Q: What is the target, and where does the antibody sit on it?

Target: MAGRTDADASLKHDLRRGEIIWVLKQDYPHLVTFRHLQLALRDRNIPVARRDLESYLSYLEEGGYIRCESHYDDQEAQNRILAAALTAKGLLLLDKKLTDPGVRF

Starting Fv: VH: QVQLVQSGAEVKKPGSSVKVSCKASGYTFDKHAISWVRQAPGQGLEWIGGIGVNYGIINYNAKFQGRVTITVDKSTTTAYMELSSLRSEDTAVYFCARGLGRSTASALQVWGQGTTVTVSS VL: DIQMTQSPSSLSASVGDRVTITCKASQSIGSYLAWYQQKPGKAPKFLIYAASKRASGVPDRFSGSGSGTDFTLTISSLQPEDFATYFCQQYDLDPVTFGQGTKLEIK

Predicted complex (target, then binder):
């Protein structure tokens, strides 16, 4: 395991999840489309591939910090994220009343 | 066909533990959270807790914190809920339910058939 | 925790009636409100989510409305299979919480 490389990659992902929360805060409590979120991150010099953004949003959704609107289809068993909104729990991360090692600011 | 199938009814003595299983099928297991909800006879619904399956993020209702353990086995697509130090007021039907997405803070889209747990002295 | 209060606790109605059930949250929950139908001895059935969106396969006589703290489930023309207990549920914040239920009985 490459310690420095892995630590740097982990920190990058943690910081990007923090940036996502900050972007979503600007429209709290309203949904922001996946595309608008992608563009907002690019404007902040954080060019994130679709797959990486989906991974970041999945982590934040599982933690309950964001809520995602996805197209639900029982037969497809696919979950494609269309939009996200910051939750009240997600605001607590910004206010430093909660901590998550996978989210840094 | 999305389905949650739970283990059978249990009769327990006060002070013991119960572990209920919930076998999921018909969907991608780690894309949806699993929650546990109970219903005492003639009573309403009470959320016990839930687990985000992919990263293993667990949220417990504080009322049950310290007595409940929620786990998943991804290889068998099965969720478990273990409740310890049982009391007579824990007599209820215990349901597992699948959320809309990955968060445990969710509407509960698909429900298991329920597992009756009776705690009697 | 967010308390959910349903009204009425029970009501009697006839087939064909329009029925309204209300649910009030102790603080704003946006539109993160679901409704369930439960028949005796059965698991709850998912009816409405996001305050107003019908679950797959739910008849259009069921509609939901509201946002913030005040929510309504309406059944526009009762059918014999609609006699059941109905629960609201907030999912804005953990722990997710349910209303105490509304029992809908045949008159």
């Amino acid at each position: 395991m490459a310690g420095r490389t892995d630590a740097d990659a982990s920190l990058k992902h943690d910081l990007r999840r923090g940036e996502i929360i900050w972007v979503l805060k600007q429209d709290y409590p309203h949904l922001v489309t996946f595309r608008h979120l992608q563009l907002a991150l690019r404007d902040r010099n954080i060019p994130v591939a679709r797959r990486d953004l989906e991974s970041y949003l999945s982590y934040l959704e599982e933690g309950g910090y964001i809520r995602c609107e996805s197209h639900y289809d029982d037969q497809e068993a696919q979950n494609r994220i269309l939009a996200a909104a910051l939750t009240a729990k997600g605001l607590l991360l910004l206010d430093k009343k909660l901590t998550d090692p996978g989210v840094r600011f | 066909q999305v389905q949650l199938v739970q283990s059978g009814a249990e009769v327990k003595k006060p002070g013991s533990s119960v572990k209920v299983s919930c076998k999921a099928s018909g969907y991608t297991f780690d894309k949806h959270a699993i929650s546990w909800v109970r219903q005492a006879p003639g009573q309403g619904l009470e959320w016990i807790g839930g687990i985000g399956v992919n990263y293993g993020i667990i949220n417990y209702n504080a009322k049950f914190q310290g007595r409940v353990t929620i786990t998943v086995d991804k290889s068998t697509t099965t969720a478990y809920m273990e409740l310890s130090s049982l009391r007579s007021e824990d007599t209820a039907v215990y349901f597992c339910a699948r959320g809309l997405g990955r968060s445990t803070a969710s509407a509960l889209q698909v429900w298991g058939q329920g597992t009756t747990v009776t705690v009697s002295s | 925790d967010i308390q959910m209060t349903q009204s009425p606790s029970s009501l009697s109605a006839s087939v064909g009636d329009r029925v309204t059930i209300t649910c009030k949250a102790s603080q704003s929950i946006g539109s993160y409100l679901a409704w369930y139908q439960q028949k005796p001895g059965k698991a709850p059935k998912f009816l409405i989510y996001a305050a107003s969106k019908r679950a797959s396969g739910v008849p259009d006589r069921f509609s939901g409305s509201g946002s913030g703290t005040d929510f309504t489930l309406t059944i526009s023309s009762l059918q014999p299979e609609d006699f059941a207990t109905y629960f609201c549920q907030q999912y804005d914040l953990d722990p997710v919480t349910f209303g105490q239920g509304t029992k809908l009985e045949i008159k």

A: It is a DUF2250 domain-containing protein from unclassified Acidobacteriota. The site spans a helix bearing E61 and E62, strand residue R67 and an acidic loop around A77. Numbering is sequential along each chain; antibody residues are marked VH or VL, and unmarked ones are the target's. All structures and binding outcomes here are computed, not measured.

Q: What does VH Y27D do in CDR-H1?

A: Predicted binding is about the same, so the start remains the reference. The tyrosine only grazes A77 and aspartate makes no lasting contact, so there is probably little to lose.

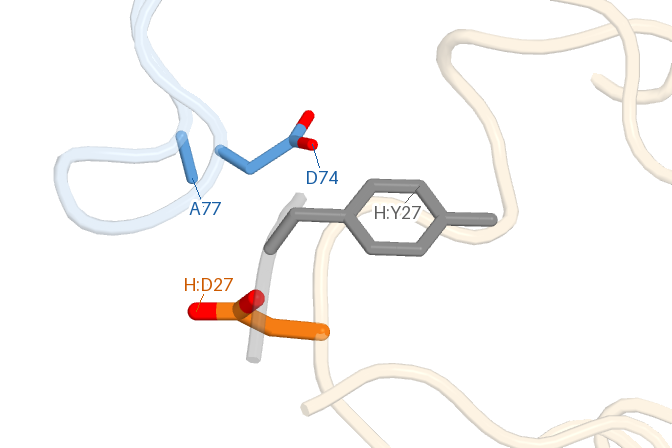
VH Y27D near D74 and A77, with the old side chain gray, the new one orange and target residues blue. Throughout, dashed lines are the polar contacts of just the one model drawn; the text goes by what most predictions agree on, which may be fewer bonds.

Q: And VH L100R, in CDR-H3?

A: The modelled interface improves, and this variant becomes the reference. Leucine has no stable contact, whereas arginine brings a backbone hydrogen bond with Y72. VH R102 gains a salt bridge to E61, although VH S103 leaves E61 and VL K53 loses its bridge to E69. Extra positive charge may suit this acidic surface.

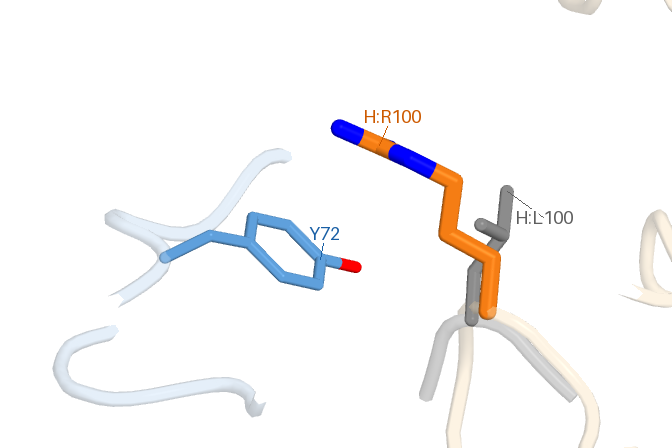
VH L100R beside Y72.

Q: What about VH R102W, in the same loop?

A: It is far less likely to bind, by the model. Arginine lies against S58, E61 and E62, holding E61 through a salt bridge and a backbone hydrogen bond. With tryptophan, no reliable placement emerges; the rigid, bulky ring may not fit against the helix.

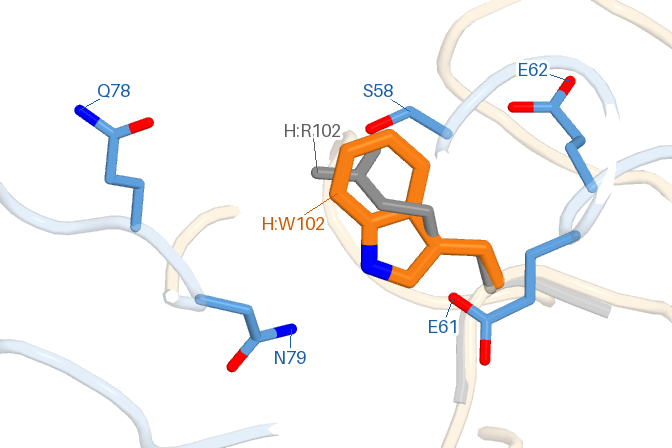
VH R102W with S58, E61 and E62.

Q: How does nearby VH A105P fare?

A: It is predicted to impair binding severely. Both residues merely brush R67, but VH R102 loses its backbone hydrogen bond to E61, while VH S103 settles against E62. Proline's constrained backbone probably distorts CDR-H3.

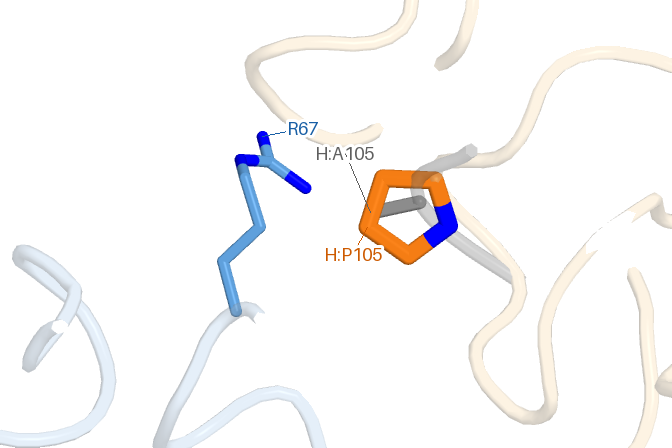
VH A105P beside R67.

Q: And VH Q109D, toward the end of CDR-H3?

A: This variant is a poorer predicted binder. Neither residue holds the target, yet the antibody shifts. VH R100 and VH R102 lose their backbone hydrogen bonds, while VL L93 and VL D94 reach K89. The effect seems indirect, perhaps through the loop's shape.

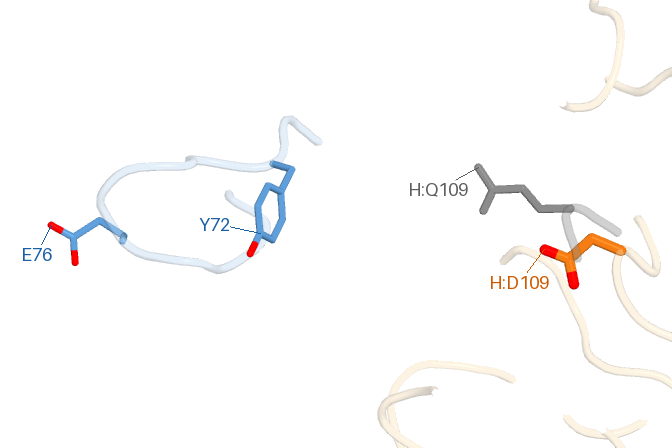
VH Q109D with Y72 and E76.

Q: What happens with VH R102H?

A: Expected affinity hardly changes, and the reference keeps arginine. Histidine retains the helix packing and the backbone bond to E61 without the salt bridge. In a shifted pose, VH N54 and VH Y55 gain hydrogen bonds to S58 and S55 respectively, while VH R100 loses its bond to Y72. Set beside tryptophan, this suggests that fit matters more here than charge.

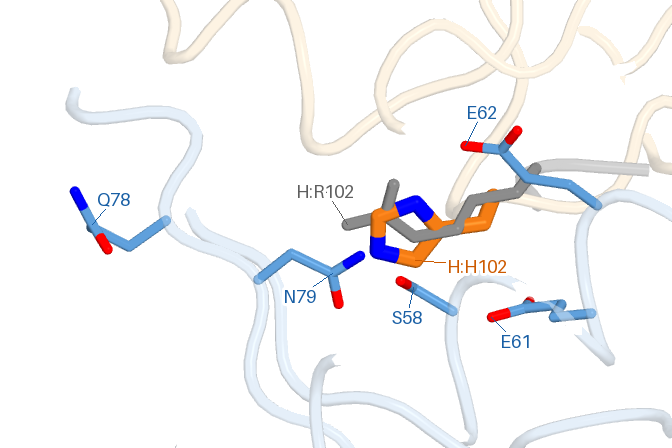
VH R102H with S58, E61 and E62.

Q: What does VH H32Y do in CDR-H1?

A: It is expected to reduce affinity. Histidine rests against Y72, but tyrosine meets N79 instead, and the bond between VH R100 and Y72 disappears. The larger ring apparently disturbs the arrangement around Y72.

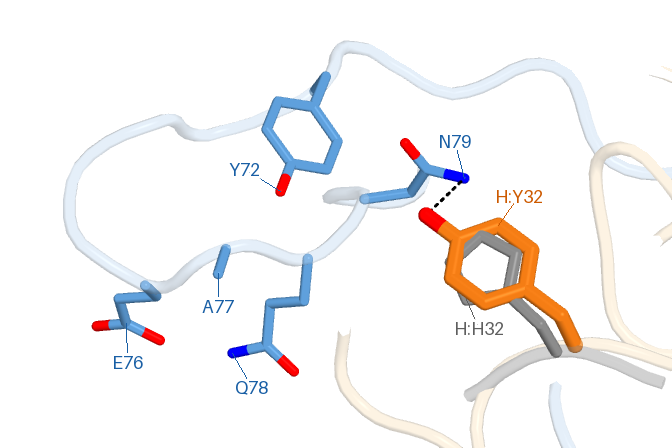
VH H32Y with Y72 and N79.

Q: And VH A105S?

A: The modelled interface is about as good, so alanine stays. Serine also just skims R67, and other contacts hold. A small residue seems acceptable here provided it leaves the backbone free, unlike proline.

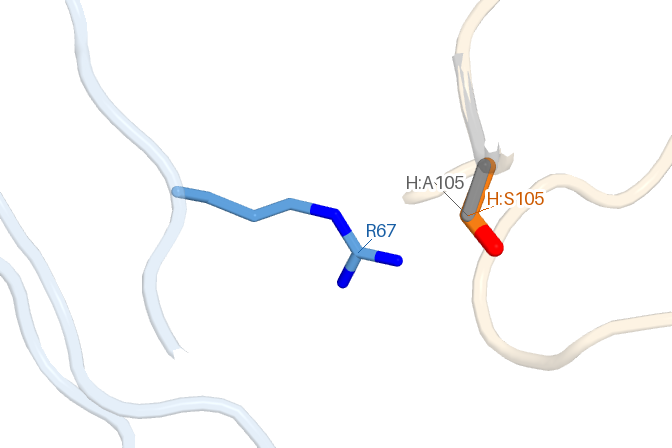
VH A105S beside R67.

Q: What about VH N54H, in CDR-H2?

A: Predicted binding stays level, and the edit is not kept. Both residues make a backbone hydrogen bond with E62, which need not depend on the side chain.

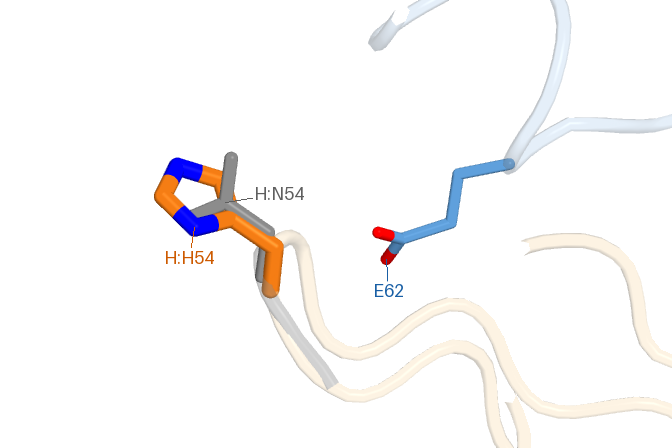
VH N54H beside E62.

Q: And VH N54L?

A: It is about as likely to bind, by the model, so asparagine remains. Leucine's side chain cannot hydrogen-bond, yet the E62 bond survives, supporting the idea that the main chain does the work.

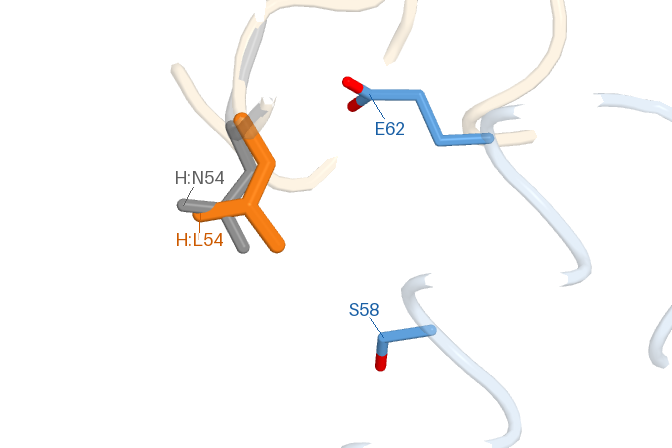
VH N54L with S58 and E62.

Q: How does VL Y91K fare in CDR-L3?

A: It is a much poorer predicted binder. Tyrosine makes a backbone hydrogen bond with R67, while the lysine variant cannot be placed with confidence. Losing the ring may unsettle the loop, or the positive charge may repel R67.

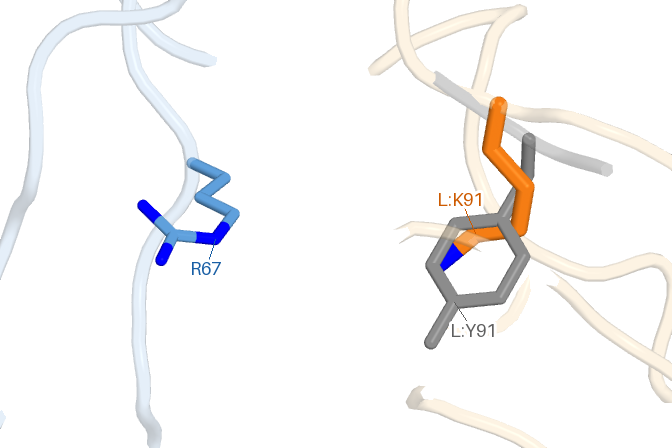
VL Y91K beside R67.

Q: What does VH T28Y do in CDR-H1?

A: It is expected to enhance affinity, and joins VH L100R in the reference. Threonine bonds to the A77 backbone at the start but has no steady partner after VH L100R. Tyrosine lies along Q75, E76 and A77. VH V2 and VH Y27 also reach D74, and VH K31 bonds to the D73 backbone, though VH R102 loses its salt bridge. The broad ring plausibly helps seat this whole target loop.

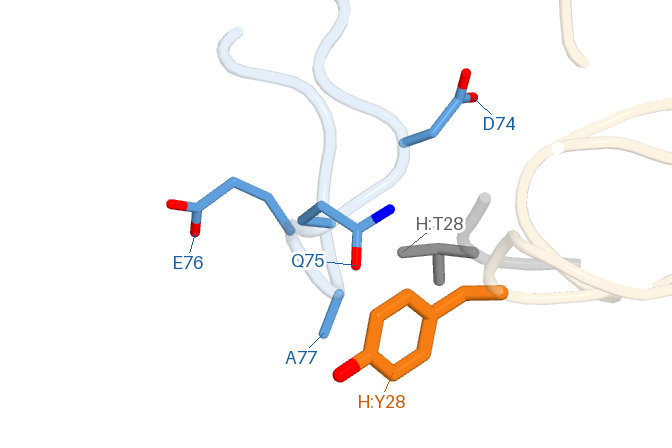
VH T28Y with D74, Q75, E76 and A77.

Q: And VH R98S, at the base of CDR-H3?

A: The modelled interface deteriorates. Arginine forms a salt bridge with D74 that serine cannot replace. VH V2 and VH Y27 also leave D74, and VH H32 leaves Y72. CDR-H2 gains helix contacts, but these apparently do not make up for the lost anchor.

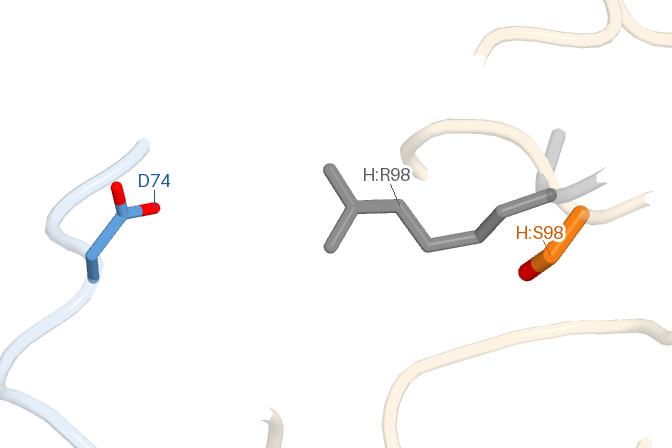
VH R98S beside D74.

Q: What about VH G26S, in CDR-H1?

A: It is predicted to impair binding. Glycine lightly touches D74 and Q75, whereas serine keeps no contact and the pose moves. VH V2 and VH Y27 lose D74, and VH K31 loses D73, although VH R102 regains its salt bridge. Glycine may permit a turn or close approach that serine hinders.

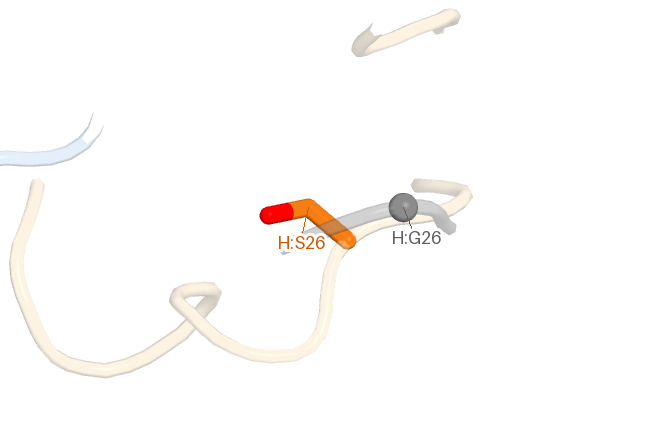
Close-up of VH G26S.

Q: And VH I57K, in CDR-H2?

A: This variant is more likely to bind, by the model, and becomes the reference. Isoleucine rests against E62. Lysine keeps that contact, adds packing and a hydrogen bond with Y59, and forms a salt bridge with D100. Its long carbon chain seems to stand in for isoleucine while the charged tip reaches new partners.

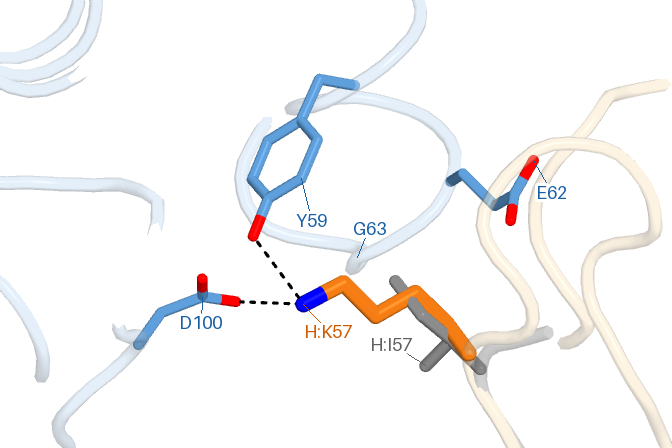
VH I57K with Y59, E62 and D100.

Q: Which design ranks highest overall?

A: VH T28Y + VH I57K + VH L100R, a far better predicted binder than the start, with a confidently modelled interface.

Its sequence: VH: QVQLVQSGAEVKKPGSSVKVSCKASGYYFDKHAISWVRQAPGQGLEWIGGIGVNYGKINYNAKFQGRVTITVDKSTTTAYMELSSLRSEDTAVYFCARGRGRSTASALQVWGQGTTVTVSS VL: DIQMTQSPSSLSASVGDRVTITCKASQSIGSYLAWYQQKPGKAPKFLIYAASKRASGVPDRFSGSGSGTDFTLTISSLQPEDFATYFCQQYDLDPVTFGQGTKLEIK

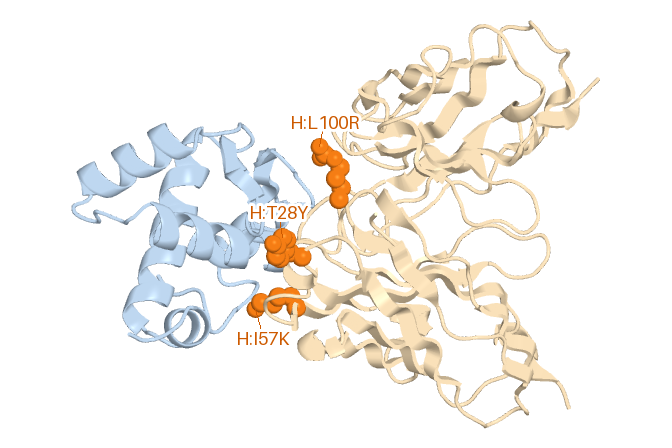
The final complex, with the target pale blue, the binder pale orange and side chains differing from the start as orange spheres.

Q: What does this target want from a binder?

A: The predictions favor well-placed positive charges and aromatic packing. For the loop from Y72 to Q78, that means VH R98 pairing with D74, tyrosine at VH 28, hydrogen bonds from VH K31, and VH H32 and VH R100 against Y72. On the helix, they favor lysine at VH 57, which also reaches D100, arginine or histidine at VH 102, and backbone bonds from VH 54 to 56, with some side-chain freedom at VH 54. VL Y32, VL Y91 and VL D92 hold R67.

They argue against tryptophan at VH 102, tyrosine at VH 32, lysine at VL 91 and serine at VH 98. Positions with little direct contact matter too: the predictions favor keeping VH G26 and avoiding proline at VH 105 and aspartate at VH 109.